Reshaping a minibinder against a YqcC-like domain-containing protein

The target was the YqcC-like domain-containing protein from Oleiphilus messinensis.

Target sequence: MNQSTLRHVDVADISLELCAALRGAQIWTDVAPAPEALQSQLPFCVDKLSFPELIQFVFLPRLTSIVEQGLPLPGKSNIASYAEEYFRLNPVNPHSPVACETILAIIRRFDRICSESNHA

Starting minibinder sequence: SEEEEEEIEREYEEKVEQAKEAIAEQIIEVREEFADEDDEEEVEDLIRLLLGKLEFVLFLLYWEYLEALNA

Structure prediction before any mutation:
């Protein structure tokens, strides 16, 4: 089993775990963003979409594409810094910090995998 | 082709500038909204959040650019 195949297995795991963690924290939605937000002419609706929406509707679908099509990983990633700031200002559940830490651990794992690929 | 790669790079660069401009505008709006309030720490927190968002969007744009080059 080669390095590329191992990393795609890791990415597939990350995608499933992140979806489950977002659902467990009750910030996953089965409803698409409002039509007004999707009418943005800016990249990835940067003016309309929040961190959870960017993860759910932009980032996760791209992970799925990488796994299904065998595409290369992008490169240096620092999503964790954005996630840390978001959760500090928007706690998912003030009485359950574990939900935020679970999501952050998964994101840090993705950042680490991308960093290791960049050094290969 | 070389022409296709140049067009892809140009589109990538345009999107990068659009994202930077949009975040810069949002930072100005945050400063204006709280200009007369004693909430300097909250303003700095919101600005850090917006800068984190920009970094993430720039990562997604670069990813999109690499995918387009490899298509």

All structures and outcomes here are computed predictions, untested by experiment.

The first candidate, W63M+E64D, was predicted to be favorable for binding. The binder's M63 kept the tryptophan's contacts with target F59, R62, I66 and P74, while the shorter D64 kept the salt bridge to target R62 and added packing on target F44. Binder E67 lost its own bridge to that arginine. Smaller side chains may have fitted this patch better, though neither edit could be credited alone. Both entered the working design.

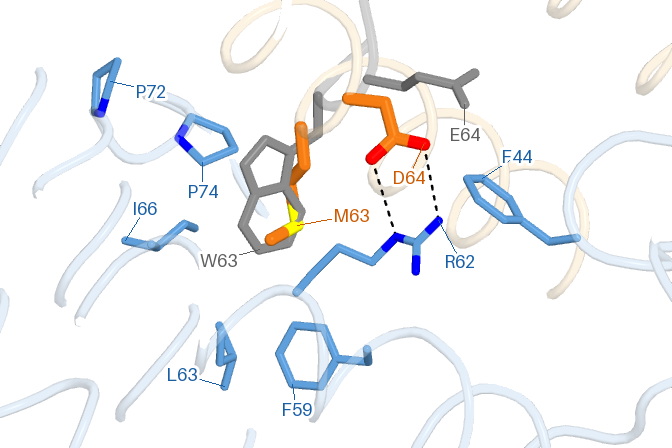
W63M+E64D, with old side chains in gray, new ones in orange, and target residues including F44, F59, R62 and P74 in blue. Only one of the repeated predictions is pictured each time, with dashes for its possible hydrogen bonds; the text counts only contacts that most of the models share.

Predicted affinity for F59Y+L66I was essentially unaltered. Binder Y59 added a hydrogen bond to the backbone of target P74 but left target F59 and I79, and binder I66 reached target P72. Gains and losses may have cancelled, and neither edit was kept.

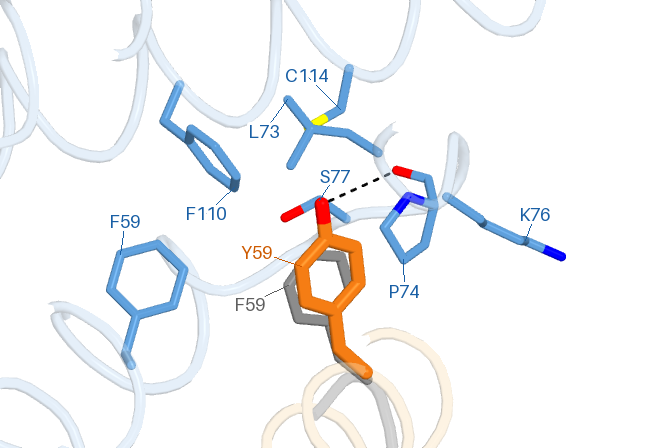
F59Y near target P74, K76, S77 and F110.

With F56V+L60F, the binder was expected to grip the target far worse. Binder F56 had occupied a hydrophobic pocket of target L54, I55, F59, I79 and Y82, and valine reached only the last two. The larger binder F60 touched target L54 but lost F44, apparently a poor exchange for an underfilled pocket.

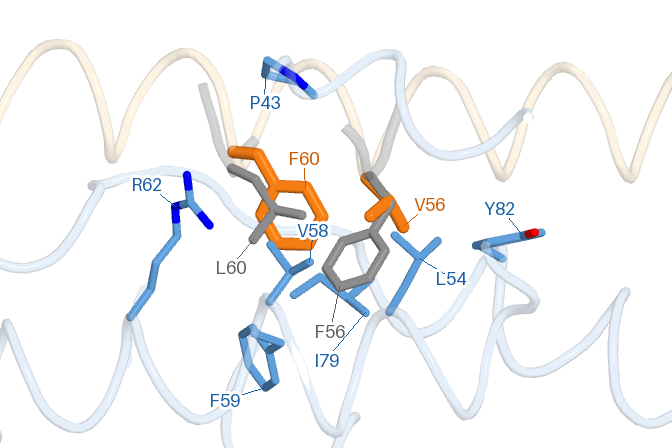
F56V+L60F among target L54, V58, F59, I79 and Y82.

As for F56W+L60F, modelled binding suffered greatly. Tryptophan reached target F51 and hydrogen-bonded to the backbone of target I79, but lost I55. As in the previous candidate, the binder's first helix lost contacts with target L42 and P43, suggesting that the shared L60F disturbed how the binder sat.

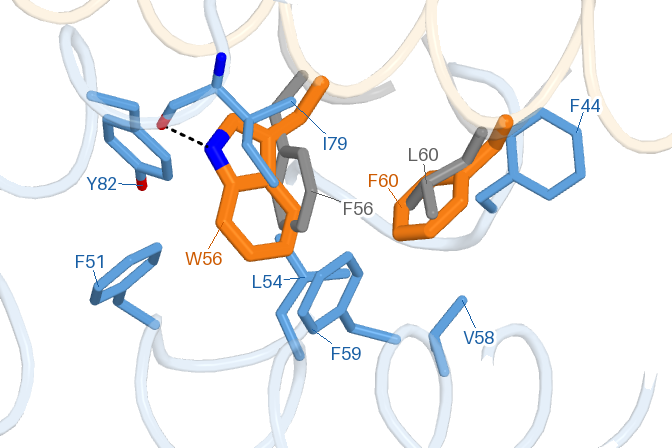
F56W+L60F with target F44, F51, L54, I79 and Y82.

The bottom line on Q26M+G52L was improved predicted binding. On the binder's first helix, Q26 had only grazed target V46 and D47, whereas methionine rested against both. On the second, G52 had hardly reached target Y82, whereas leucine covered S81, Y82 and E85. The pair probably filled unused space with nonpolar surface, and both edits joined the working design.

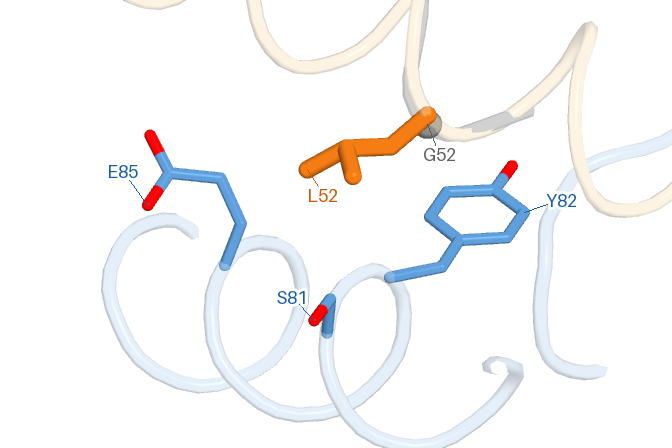
G52L beside target S81, Y82 and E85.

D45W+M63E was predicted to underperform the working design by a wide margin. Binder W45 gave up a salt bridge to target R88 and contact with L89. Binder E63 lost target F59 and R62, leaving a charge beside the target's nonpolar I66 and P74, where shedding water was probably costly.

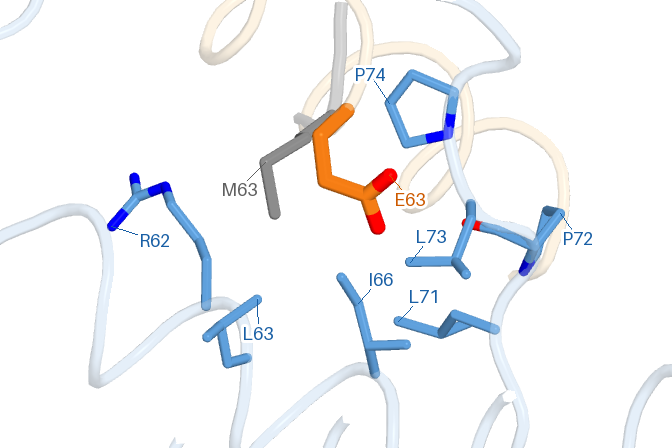
M63E near target R62, I66 and P74.

L61M+D64S was computed to be unfavorable for binding. Binder M61 touched target P43 and F44, as leucine had. Binder S64 lost target F44 and replaced the salt bridge to R62 with a hydrogen bond, so the missing charge pair was a plausible cause.

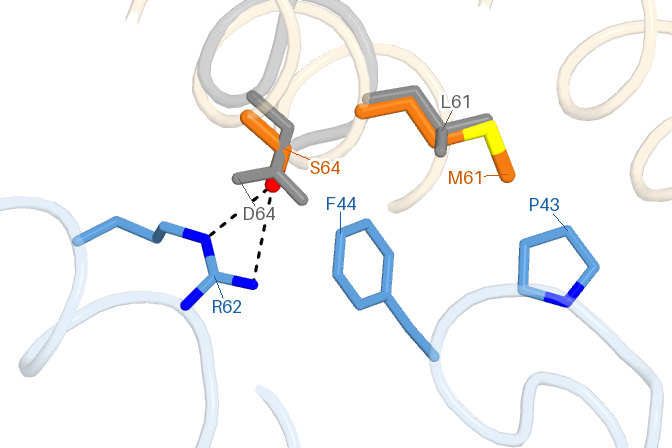
L61M+D64S with target P43, F44 and R62.

Predicted affinity for A22F+D45F was compromised. Binder F22 extended from target L42 onto V46 and D47, but binder I23 and M26 lost their contacts there, as though displaced by the ring. Binder F45 lay against target E85, R88 and L89 without the aspartate's salt bridge.

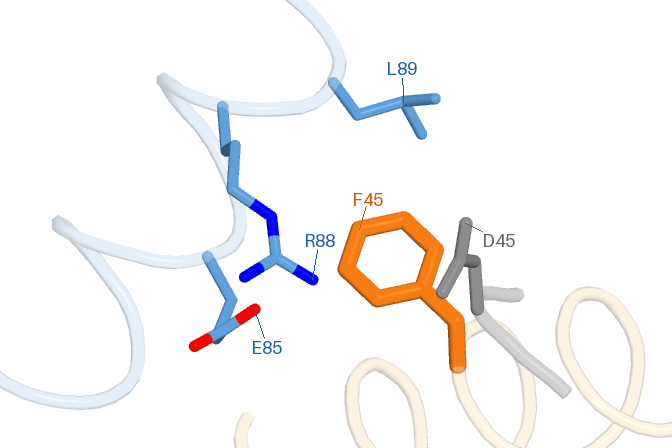
D45F beside target E85, R88 and L89.

With E55L+F56V, the modelled binder gripped the target worse. Leucine could not make the hydrogen bond from binder E55 to target N78, and valine again reached only target I79 and Y82. A polar contact and much of the pocket packing disappeared together.

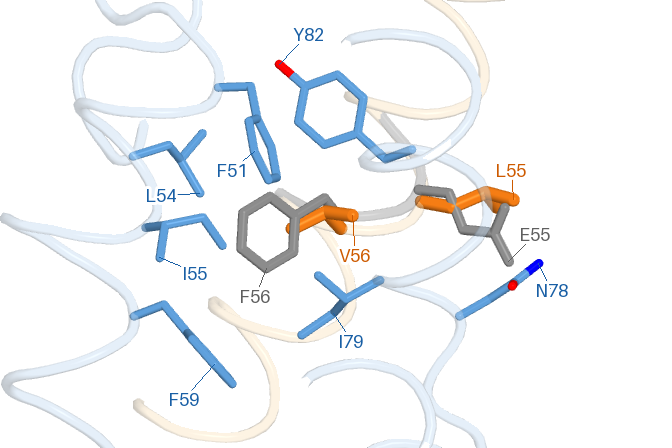
E55L+F56V with target L54, N78, I79 and Y82.

In the case of M26R+M63W, predicted binding suffered. Binder R26 gave up target V46 and D47 and found no lasting partner. The restored W63 kept the methionine's partners and added target F110, but binder F56 and F59 lost some packing, possibly through crowding.

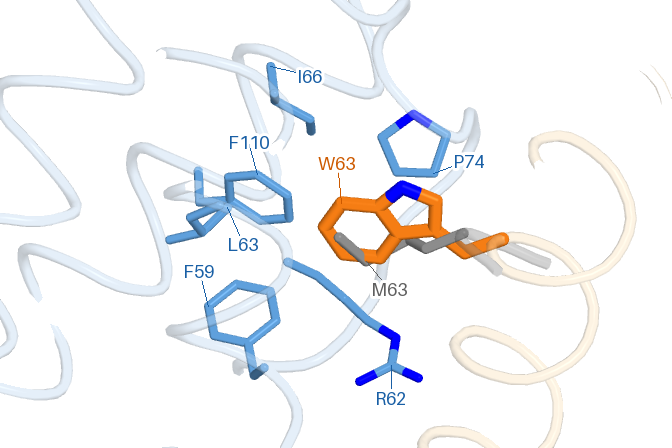
M63W among target F59, R62, I66, P74 and F110.

The verdict on L52I+F56Y was much poorer predicted binding. Binder I52 kept the leucine's partners, while Y56 lost target I55 and F59. Tyrosine differs from phenylalanine only by a hydroxyl, which this nonpolar pocket may have accommodated badly.

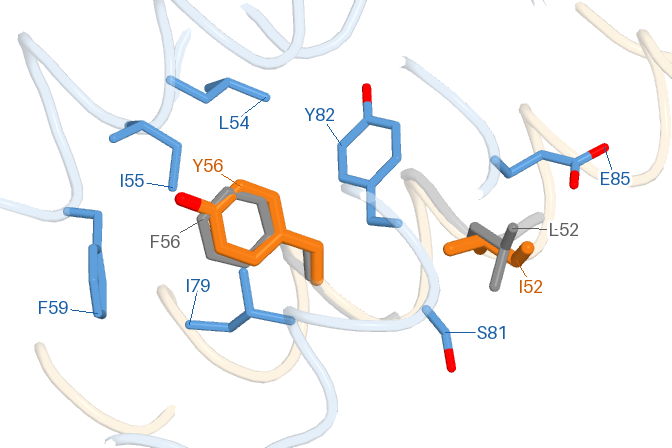
L52I+F56Y with target I55, F59, S81, Y82 and E85.

L49F+F56Q fell far short of the working design in the predictions. Binder F49 touched the same target residues as leucine: Y82, E85, Y86 and L89. Binder Q56 held only target I79 and Y82, and its polar amide was probably a poor substitute for a hydrophobic ring.

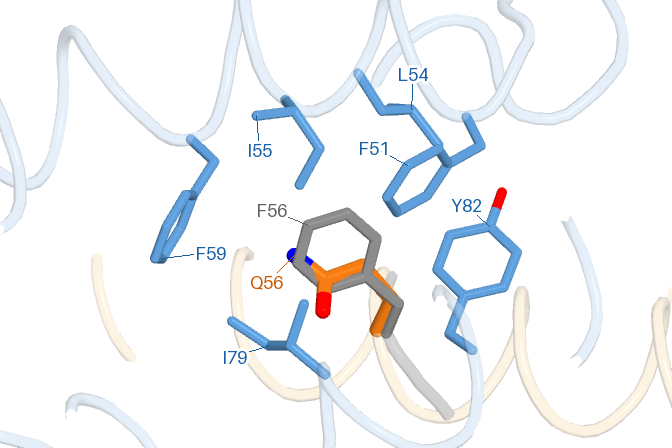
F56Q among target F51, L54, I55, F59, I79 and Y82.

K15F+F56Y was predicted to be strongly unfavorable for binding. Binder position 15 touched target P43 before and after, while Y56 again lost target I55 and F59. A similar drop with a different companion edit strengthened the suspicion against tyrosine.

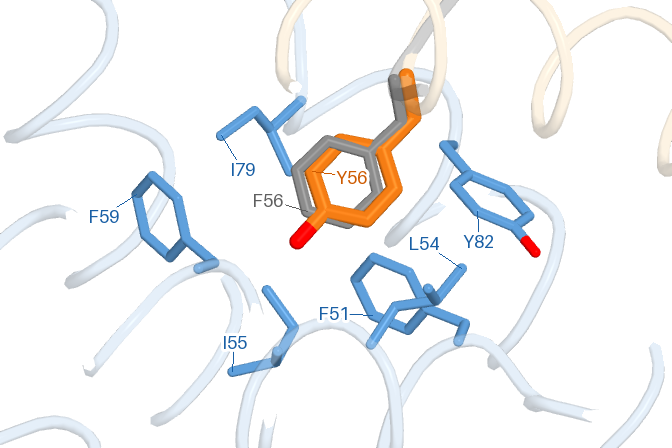
F56Y among target F51, L54, I55, F59, I79 and Y82.

Computed affinity for L49F+L60Y was severely compromised. Binder F49 again kept the leucine's partners. Binder Y60 hydrogen-bonded to target R62 but left F44 and F59, and binder F56 lost target F51 and I55. The new bond apparently could not repay the disrupted packing.

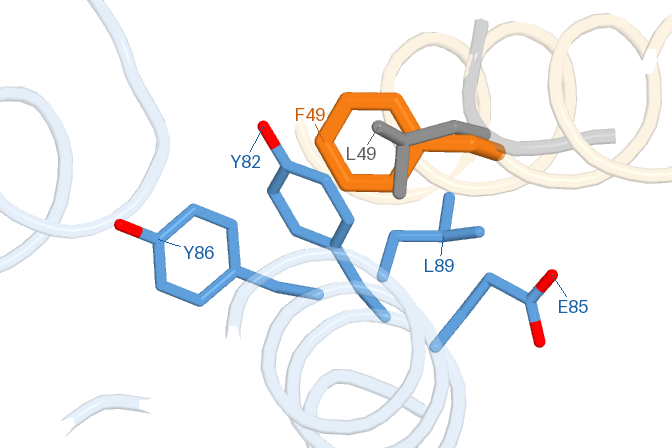
L49F beside target Y82, E85, Y86 and L89.

With K53F+E55H, the binder was expected to hold the target far less well. Binder K53 had hydrogen-bonded to the backbone of target V46 and L49. Phenylalanine preserved the packing but had no donor for those bonds. Binder H55 also lost target N78, so both positions surrendered their polar anchors.

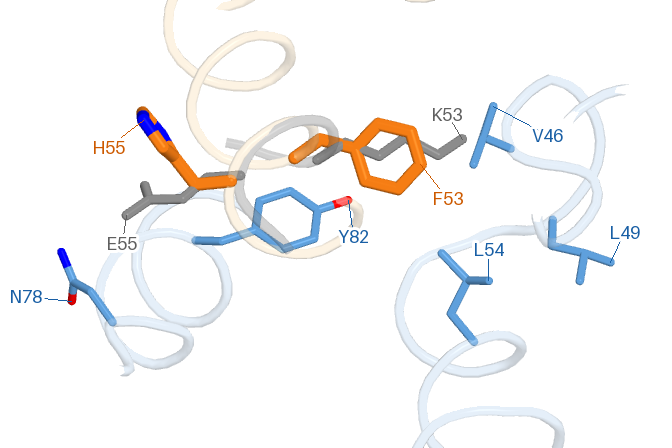
K53F+E55H with target V46, L49, L54, N78 and Y82.

As for F56V+D64Y, modelled binding suffered. Valine once more left much of the pocket untouched. Binder Y64 lay against target F44 and R62 without a salt bridge, and a new bridge from binder E67 to that arginine did not appear to offset the losses.

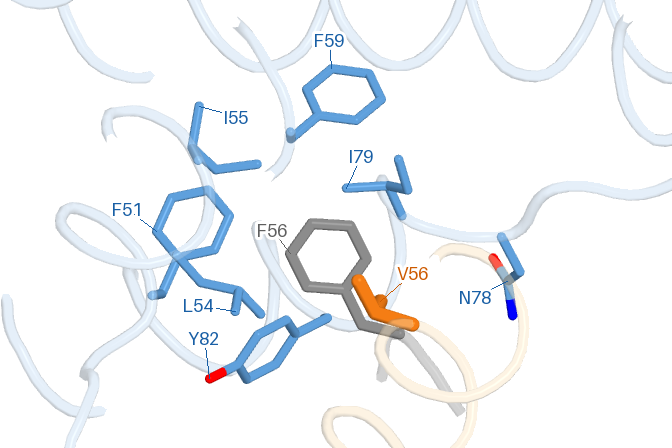
F56V among target F51, L54, I55, F59, I79 and Y82.

The bottom line on D45A+L49F was poorer predicted binding. Alanine relieved a like-charge approach to target E85 but gave up the bridge to target R88. Binder F49 retained the leucine's partners, so its own contacts did not reveal whether it contributed.

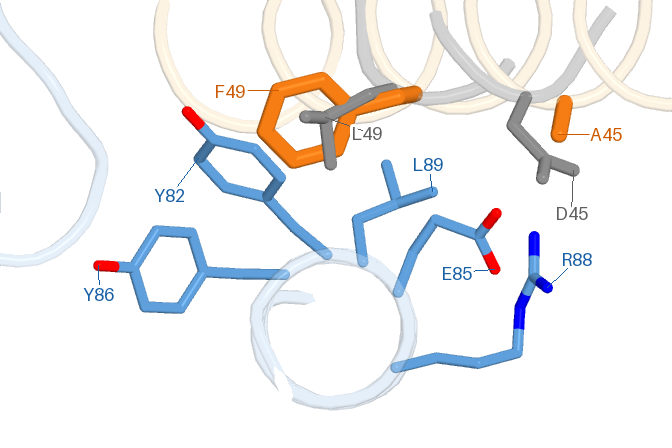
D45A+L49F with target Y82, E85, Y86, R88 and L89.

E55S+L66Y was predicted to underperform the working design. Binder S55 lost target N78, probably because serine was too short, while binder Y66 touched target P72 and P74 as leucine had. Nearby, binder M63 and N70 lost target I66 and P72 respectively, although new contacts formed with target L63 and S65.

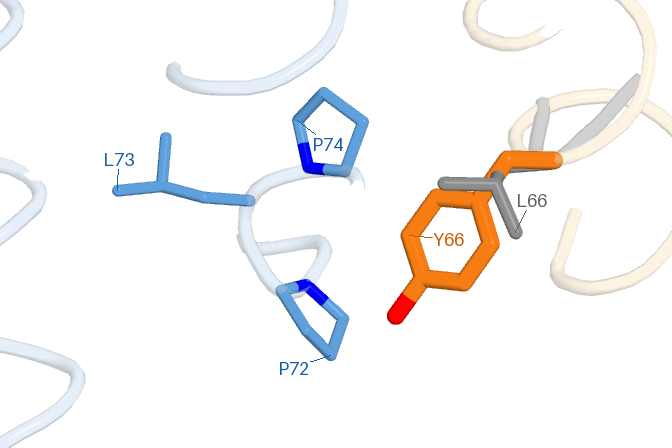
L66Y beside target P72, L73 and P74.

The best design overall carried Q26M+G52L+W63M+E64D. It was predicted to bind far better than the starting design, and its interface was modelled with confidence.

Final sequence: SEEEEEEIEREYEEKVEQAKEAIAEMIIEVREEFADEDDEEEVEDLIRLLLLKLEFVLFLLYMDYLEALNA

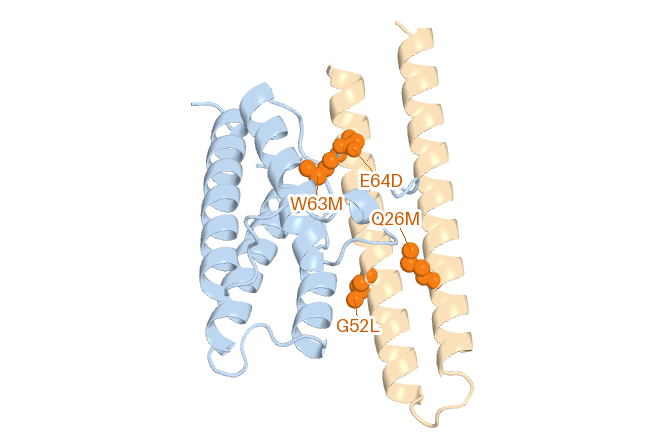
The whole final complex, with the target in pale blue, the binder in pale orange and side chains that differ from the start as orange spheres.

Against this target, the predictions favored a hydrophobic face on the binder's second helix, centered on phenylalanine at 56 in the pocket of target F51, L54, I55, F59, I79 and Y82. Around it they favored binder leucines at 49, 52 and 60 and methionine at 63, with methionine at 26 extending the first helix's reach. Binder position 59 appeared to accept phenylalanine or tyrosine. The preferred polar anchors were binder D45 and D64 opposite target R88 and R62, binder K53 against the target backbone, and binder E55 at target N78.

Because edits came in pairs, these individual preferences remained inferences. The predictions argued against smaller, larger or more polar residues at binder position 56, aromatic rings at 49 or 60, charges at 26 or 63, and trading a polar anchor for hydrophobic bulk. They rewarded packing added in vacant space while the pocket and those anchors stayed intact.